The binder covers a mostly greasy patch of the target, formed by one end of the chain, a helix and the tail that follows it, with a few charged residues around it. The target is phage tail protein E from Paracoccaceae, possibly one domain of it, and the binder is a nanobody. Every structure here is modelled, and every reported effect rests on how a structure prediction model scores the interface, not on a measurement.

Target sequence: MAKMNTIQLADPLKTDSGKPITELEIMKPTSGALRGLQLAMLQAQDVNQLAKLLPRITRPALTSDQVWELDPADLAAIANRVSLFFMTRDQLAMIQIEHQPG

Starting nanobody: EVQLVESGGGVVQPGGSLRLSCAASGSISDIISMAWYRQAPGKQRELVALISDSGTIISADSVKGRFTISRVNAKDTVYLQMNSLRPEDTALYYCYMRTLGRGFFYLYWGQGTLVTVSS

The predicted pose of the binder on its target:
Amino acid sequence: MAKMNTIQLADPLKTDSGKPITELEIMKPTSGALRGLQLAMLQAQDVNQLAKLLPRITRPALTSDQVWELDPADLAAIANRVSLFFMTRDQLAMIQIEHQPG
Amino acid sequence: EVQLVESGGGVVQPGGSLRLSCAASGSISDIISMAWYRQAPGKQRELVALISDSGTIISADSVKGRFTISRVNAKDTVYLQMNSLRPEDTALYYCYMRTLGRGFFYLYWGQGTLVTVSS
Repeated sequence: MAKMNTIQLADPLKTDSGKPITELEIMKPTSGALRGLQLAMLQAQDVNQLAKLLPRITRPALTSDQVWELDPADLAAIANRVSLFFMTRDQLAMIQIEHQPG
Repeated sequence: EVQLVESGGGVVQPGGSLRLSCAASGSISDIISMAWYRQAPGKQRELVALISDSGTIISADSVKGRFTISRVNAKDTVYLQMNSLRPEDTALYYCYMRTLGRGFFYLYWGQGTLVTVSS
């Protein structure tokens, strides 16, 4: 089994605790987590809107500063995972996700 | 932890038939699609056929008219009927299921069942 809500960071984030963040779990937002955000901008992968959303839906919870420290490739991967939350059930059934067992 | 259990692979002559079966070892909530993939030695894994929970079917062009995917309603079971088998169908065949759990989805892969088509 592979969880599609977990991302391995290519460039781990440093932390005050000394252990870097190497992976993130990205949770499906509730309507409350979307409060104050522009849904159309999130669907367009606007980086400013993502930076407001990610602290609300990541585990470990990222700070706003940590979101802005993400490697651009990691941010793009995260944005693509977030876009799955806006797909219909039929779209989710039909998309091809290339995750092959090792 | 839930596992996919495949059966029905084997050795068969060209022109022969096999039926692959796959079932989950436990309860899986909210399966949205089931599929069969295959991987021949030295090649990338490729989709053979997919069936969604709404009944939509996708098949690779190379198997259309020869392979039929089906599912059993009310069961977490998917079948692949393979007819008119050819040597190029020789591969390890993987069961695949996509599910929604706790508002997000998961991917499940079987271990694979070997199909060998040789004279």

Numbering simply counts along each chain, so it differs from standard antibody schemes. On the target, the patch runs through M1 to N5, the helix residues R89, L92, A93 and M94, and the tail from I95 to P101. In the starting nanobody, D30 and D53 pair with R89 by charge, I32 lies against the helix, and CDR3 supplies most of the contacts with the target's first residues. This design is the first reference. Each mutant is compared with the reference of the moment, which is replaced only when a mutant is predicted to do better.

### D30Y + F105L + Y106E

What happens when D30 in CDR1 becomes tyrosine while, in CDR3, F105 becomes leucine and Y106 glutamate? The mutant is predicted to bind much more weakly, so the reference stays. D30 had a salt bridge with target R89, F105 covered M4, L92 and I97, and Y106 lay on M1 and K3. The model cannot place the mutant reliably. Losing the negative charge opposite R89 may contribute, but the three mutations cannot be separated.

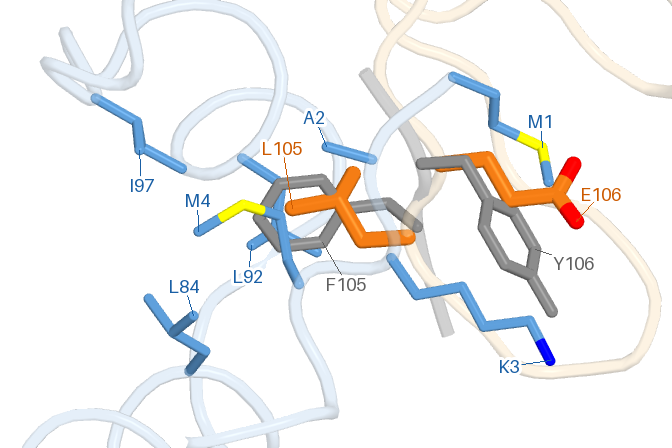
D30Y + F105L + Y106E: F105L and Y106E near target M1, K3, M4, L92 and I97, laid onto the reference's pose, with old side chains gray, new ones orange and target residues blue. Each close-up shows one of several predicted models, with close polar atoms joined by dashes; the text follows the consensus of the predictions, so the two can differ.

### I32M

Can methionine replace I32 in CDR1, one greasy side chain for another? This mutation is expected to hurt, and it is not kept. I32 rests on R89, L92 and A93 of the target, and the mutant has no dependable modelled pose to compare. Since polarity hardly changes, the longer, unbranched side chain may simply fit this spot less well.

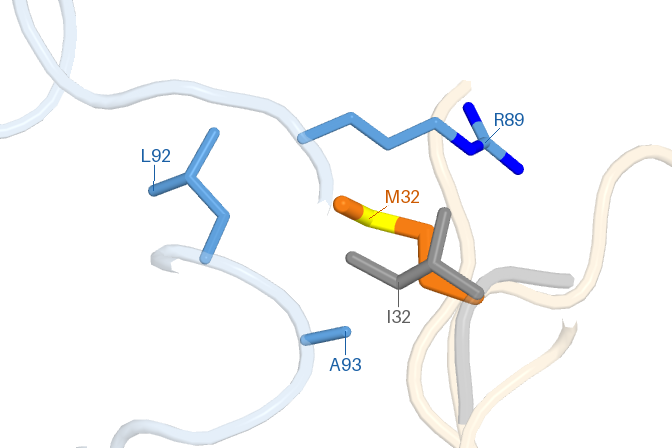
I32M in CDR1, beside target R89, L92 and A93.

### L107P

Does L107, late in CDR3, tolerate proline? Predicted binding is about the same, and the reference stays. L107 had shared a backbone hydrogen bond with target A2 and packed on M4 and I97; P107 holds no steady contact. F105 also leaves I97, Y106 leaves K3 and Y108 leaves M1. In return, binder Y37 packs on I97 and hydrogen-bonds to its backbone, and L47 reaches Q96. These gains may offset the losses.

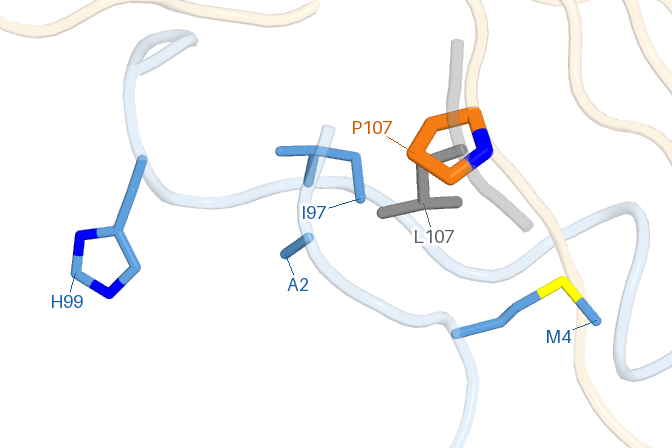
L107P in CDR3, beside target A2, M4, I97 and H99.

### G103Y

What does a tyrosine add at G103 in CDR3, where there was no side chain? The mutant is predicted to bind more tightly and becomes the reference. G103 only grazed target K28. Y103 packs on M27, and its backbone hydrogen-bonds with K28 and N5. Nearby, R98 now packs on M4, while F105 gains F85 and a backbone hydrogen bond to N5 but leaves I97. The large aromatic side chain probably helps by covering M27.

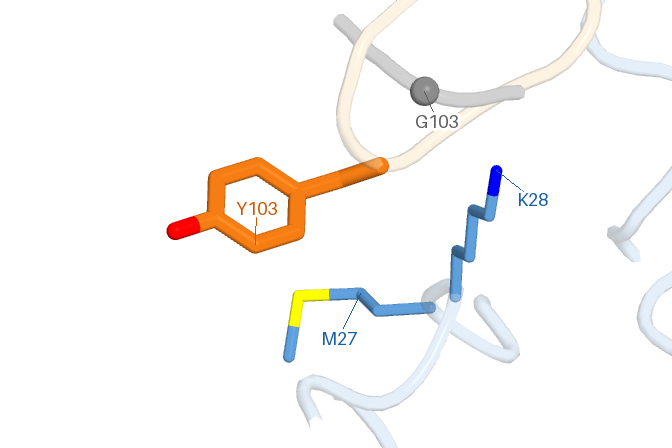
G103Y in CDR3, beside target M27 and K28.

### Y103T

Would a smaller side chain serve as well at the new Y103? No: threonine is predicted to bind more weakly, and Y103 stays. T103 keeps the backbone pairing with K28 but loses M27 and the backbone hydrogen bond to N5. F104 also leaves M27, R98 leaves M4, and F105 loses its bond to N5. Threonine is probably too small to cover M27.

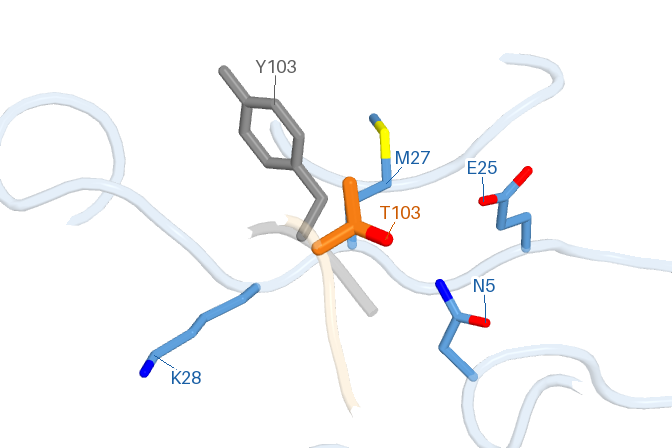
Y103T in CDR3, beside target N5, E25, M27 and K28.

### S52T + R98H + F104L

How do three mutations fare together: S52T in CDR2, with R98H and F104L in CDR3? They are expected to help, and all three enter the reference. T52 packs on target A93, which S52 merely brushed. H98 packs on M4 and L92 and hydrogen-bonds to the backbone of L92, whereas R98 had bonded to the backbone of L92, A93 and I95. L104 meets the same K3, N5, E25 and M27 as F104 did. Elsewhere, Y37 gains I97 and L100 gains L92, while T56 loses M94. Threonine's extra bulk may help on A93, but no single mutation can take the credit.

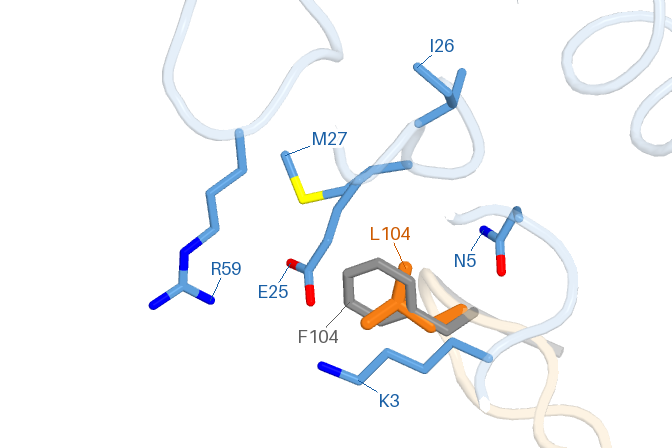
S52T + R98H + F104L: F104L beside target K3, N5, E25, M27 and R59.

### L50V

Does trimming L50 in CDR2 to valine matter? The predicted loss is large, and L50 stays. Yet L50 only skims target A93, M94 and I95, and the mutant is not placed with confidence. Such light contacts do not explain so large an effect.

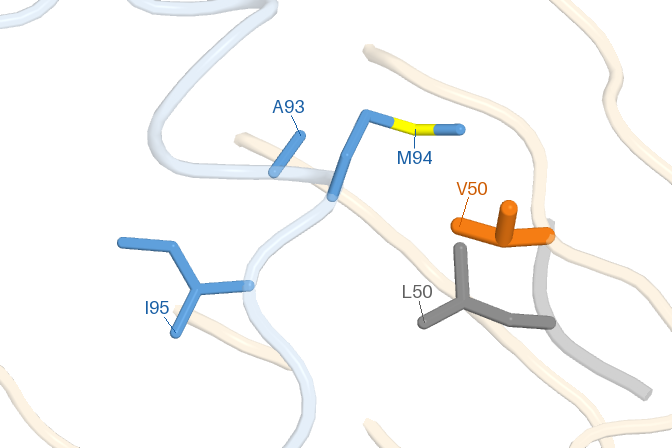
L50V in CDR2, beside target A93, M94 and I95.

### I32E + Y103F + F105L

What if I32 in CDR1 becomes glutamate while CDR3 takes Y103F and F105L? The mutant is predicted to bind far more weakly, so nothing is carried forward. I32 sat on R89, L92 and A93, Y103 on M27, and F105 on M4, F85 and L92. No trustworthy pose shows what replaces them. A charge beside L92 and A93 is a likely cost, though the mutations are not isolated here.

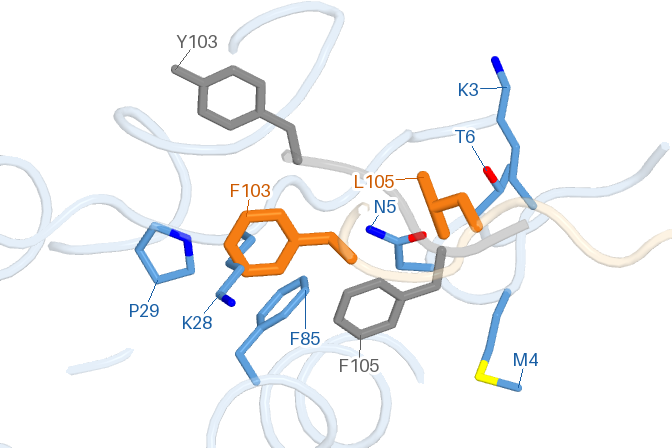
I32E + Y103F + F105L: Y103F and F105L near target M4, N5, K28 and F85, laid onto the reference's pose.

### D53S + L104F + L107D

Can D53 in CDR2 become serine while CDR3 takes L104F and L107D? This mutant is expected to hurt badly, and the reference stands. D53 paired with target R89, despite lying near the like-charged D90; S53 barely reaches R89. F104 keeps all of L104's contacts, and D107 keeps its backbone pairing with A2 and its place on M4. S33 and Y37 turn to Q96, but S33 gives up A93, as does I32. The lost charge pair with R89 may matter, but the blame cannot be divided.

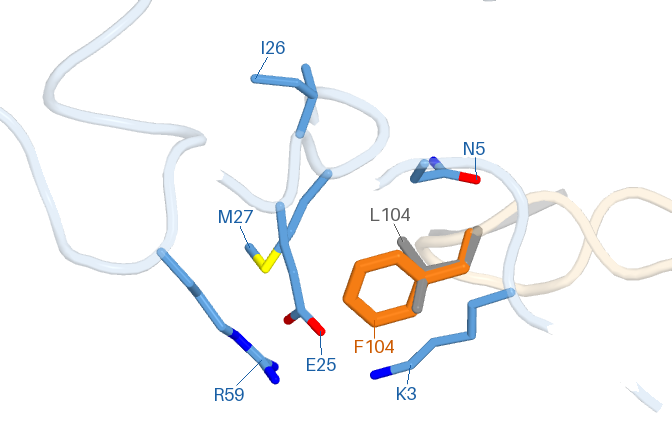
D53S + L104F + L107D: L104F beside target K3, N5, E25, M27 and R59.

### D53S + Y96R + F105L

How does D53S fare with two CDR3 mutations, Y96R and F105L? Predicted binding is far weaker again, and the reference is unchanged. D53 paired with R89, Y96 packed on I97, and F105 covered M4, F85 and L92. The mutant's own contacts cannot be read with confidence. Arginine's charge suits greasy I97 poorly, which may be part of the cost, but all three changes remain suspects.

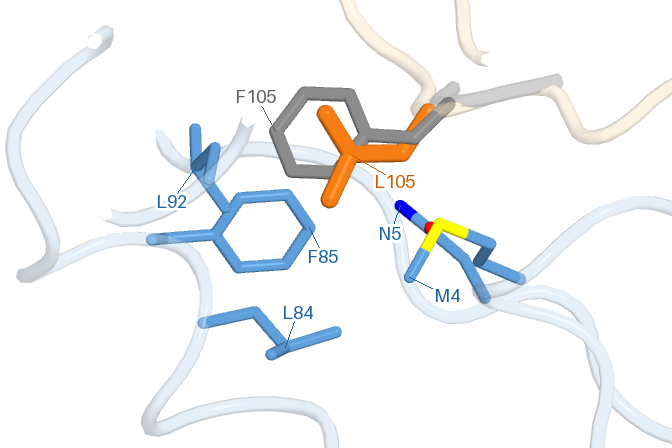
D53S + Y96R + F105L: F105L beside target M4, N5, F85 and L92.

### I32D

Could aspartate at I32, in CDR1, profit from the arginine nearby? The prediction says no: the mutant is expected to bind much more weakly, and I32 remains. I32 touches R89, L92 and A93, and the model finds no reliable arrangement for D32. A short, charged side chain probably sits poorly against L92 and A93, even with R89 close by.

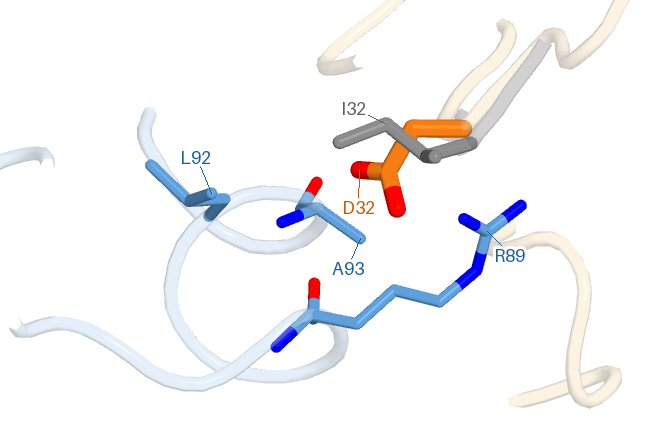
I32D in CDR1, near target R89, L92 and A93, laid onto the reference's pose.

### Y103G

What if Y103 in CDR3 goes back to glycine in the current reference? A large loss is predicted, so Y103 stays. It packs on M27 and makes backbone hydrogen bonds with N5 and K28, while the mutant's pose is too uncertain to compare. Glycine has no side chain with which to cover M27, a plausible reason for the loss.

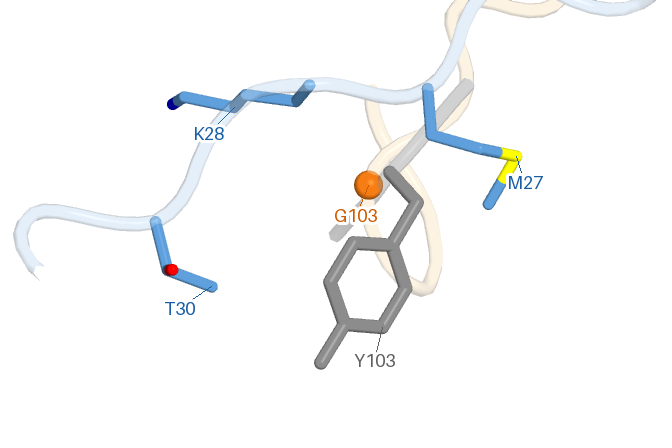
Y103G in CDR3, beside target M27, K28 and T30.

### I58G + L100R + Y103I

Can CDR2 take I58G while CDR3 takes L100R and Y103I? The combination is expected to hurt severely, and none of it is kept. I58 packed on M94, L100 on L92 and Y103 on M27, and no confident model shows what the new residues do. Placing a charge by greasy L92 may be costly, but the three effects stay tangled.

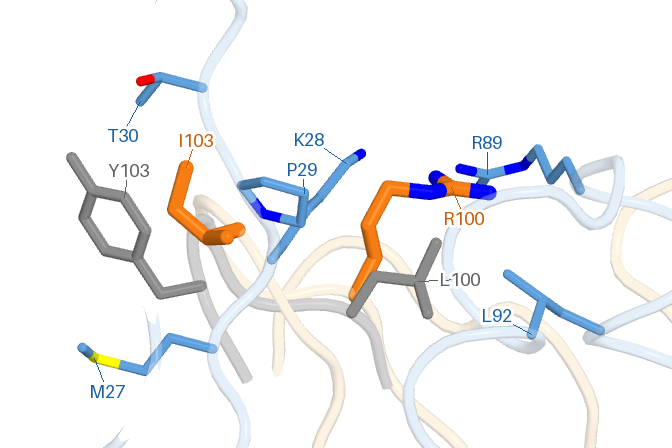
I58G + L100R + Y103I: L100R and Y103I near target M27, K28, R89 and L92, laid onto the reference's pose.

### I31V + F105I + L107F

Do swaps among greasy residues pass, with I31V in CDR1 and F105I and L107F in CDR3? They are predicted to weaken binding greatly, and the reference holds. V31 grazes R89 just as I31 did. I105 keeps only L92, losing M4, F85 and the backbone hydrogen bonds to M4 and N5. F107 still pairs with A2 but swaps M4 for K3. T56 gains M94, while L100 loses L92. Isoleucine may be too small for F105's role, though F107 could share the blame.

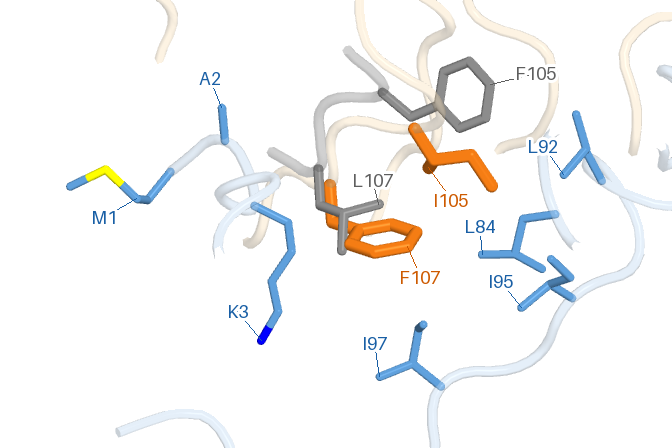
I31V + F105I + L107F: F105I and L107F beside target A2, K3, L92 and I97.

### I32E

What does glutamate do at I32, in CDR1, with nothing else changed? On its own it is predicted to weaken binding greatly, and I32 stays. The side chain that lay on R89, L92 and A93 is gone, and its replacement has no clear modelled position. As with aspartate, the charge probably suits L92 and A93 badly. I32E alone is thus enough for a large loss, which bears on the earlier triple containing it.

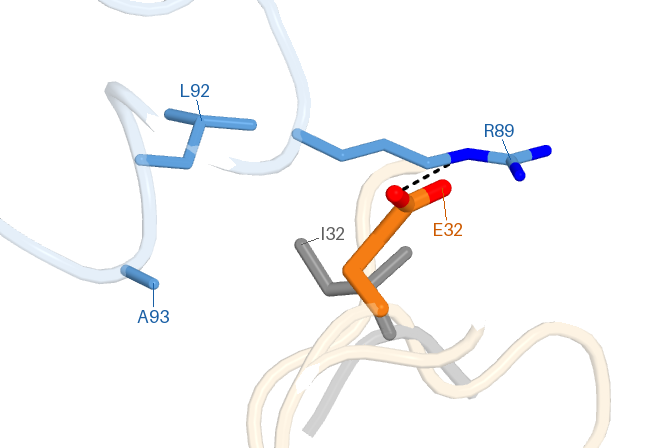
I32E in CDR1, beside target R89, L92 and A93.

### L104F

Is phenylalanine or leucine the better residue at position 104 in CDR3? Phenylalanine is expected to help, and this mutant becomes the reference. F104 meets the same K3, N5, E25 and M27 as L104 did. F105 gains K28, and L100 loses L92. The contacts explain little; a larger aromatic side chain may simply cover more of the same surface. The starting residue is back, so the earlier gain with S52T and R98H probably did not come from F104L.

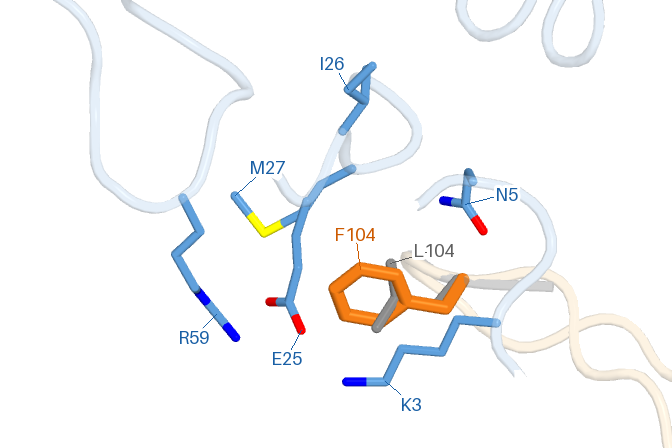
L104F in CDR3, beside target K3, N5, E25, M27 and R59.

### L107D

What does aspartate do at L107 in CDR3 by itself? It is predicted to bind far more weakly, so L107 stays. D107 keeps the backbone pairing with A2 and its contact with M4 but loses I97, and the whole pose shifts. D30 loses its salt bridge with R89, I32 leaves A93, and S33 loses its hydrogen bond to that residue's backbone. New contacts from S33 and Y37 to Q96, and from Y37 to P101, do not make up for this. A charge probably suits the greasy M4 and I97 poorly.

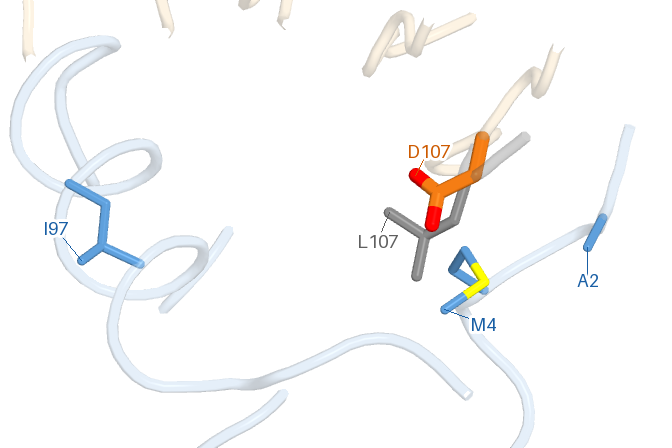
L107D in CDR3, beside target A2, M4 and I97.

### I58K + H98F + R102E

Can I58 in CDR2 become lysine while CDR3 takes H98F and R102E? The mutant is expected to hurt greatly, and the reference stays. K58 leaves M94 and only skims Q96. F98 still packs on M4 and L92 but loses the hydrogen bond to L92's backbone. E102 barely touches K28, much as R102 did. Hydrogen bonds from S33 to A93, Y37 to I97 and Y103 to N5 also vanish, while I31 gains one to R89. Phenylalanine's side chain cannot hydrogen-bond as histidine's can, but the loss may have several sources.

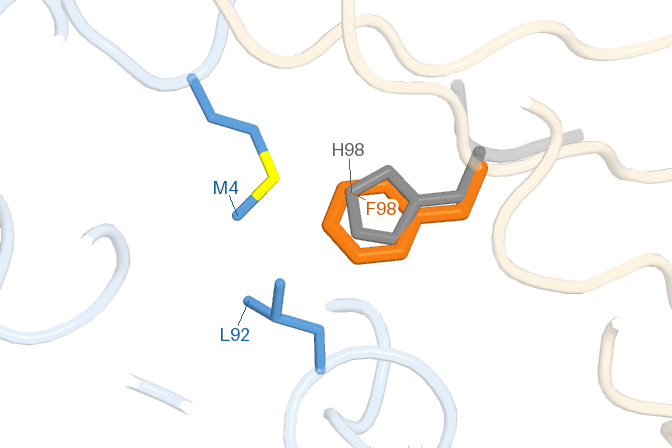
I58K + H98F + R102E: H98F beside target M4 and L92.

### The best design

The last reference is the overall best. It differs from the start by S52T, R98H and G103Y, and it is predicted to bind much more tightly, with moderate confidence in its modelled interface.

Best nanobody: EVQLVESGGGVVQPGGSLRLSCAASGSISDIISMAWYRQAPGKQRELVALITDSGTIISADSVKGRFTISRVNAKDTVYLQMNSLRPEDTALYYCYMHTLGRYFFYLYWGQGTLVTVSS

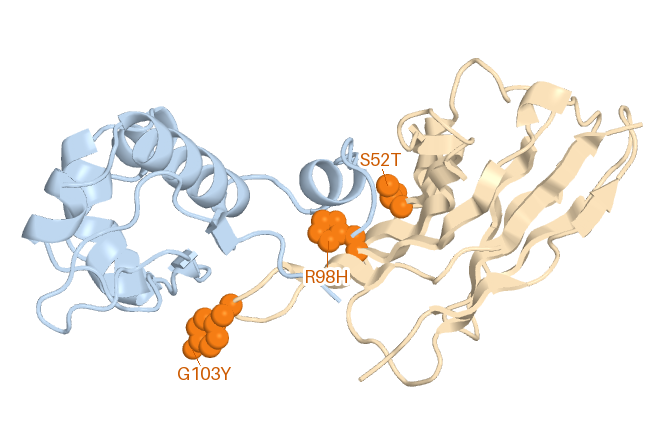
The whole modelled complex, with the target pale blue, the binder pale orange, and the side chains at 52, 98 and 103 as orange spheres.

### What this target wants from a binder

The predictions favor a greasy CDR1 residue against L92 and A93. Isoleucine at 32 beats methionine, and acids there are costly even beside R89.

In CDR3, they favor a large aromatic at 103 to cover M27: tyrosine beats threonine and glycine, while phenylalanine and isoleucine were tried only in losing combinations. Phenylalanine at 104 beats leucine in the later background. Phenylalanine at 105 looks important between M4, F85 and L92, but its replacements always came with other changes. At 107, leucine and proline score alike, at least in the starting design, while aspartate is harmful near M4 and I97.

Threonine at 52 and histidine at 98 came in together, so their shares are unknown. Leucine at 50 is worth keeping, though its light contacts don't say why. Acids at 30 and 53 look useful opposite R89, and a greasy residue at 58 suits M94, but these three rest on combined mutations.

Above all, avoid putting charge against the greasy patch, and avoid shrinking the side chain that covers M27.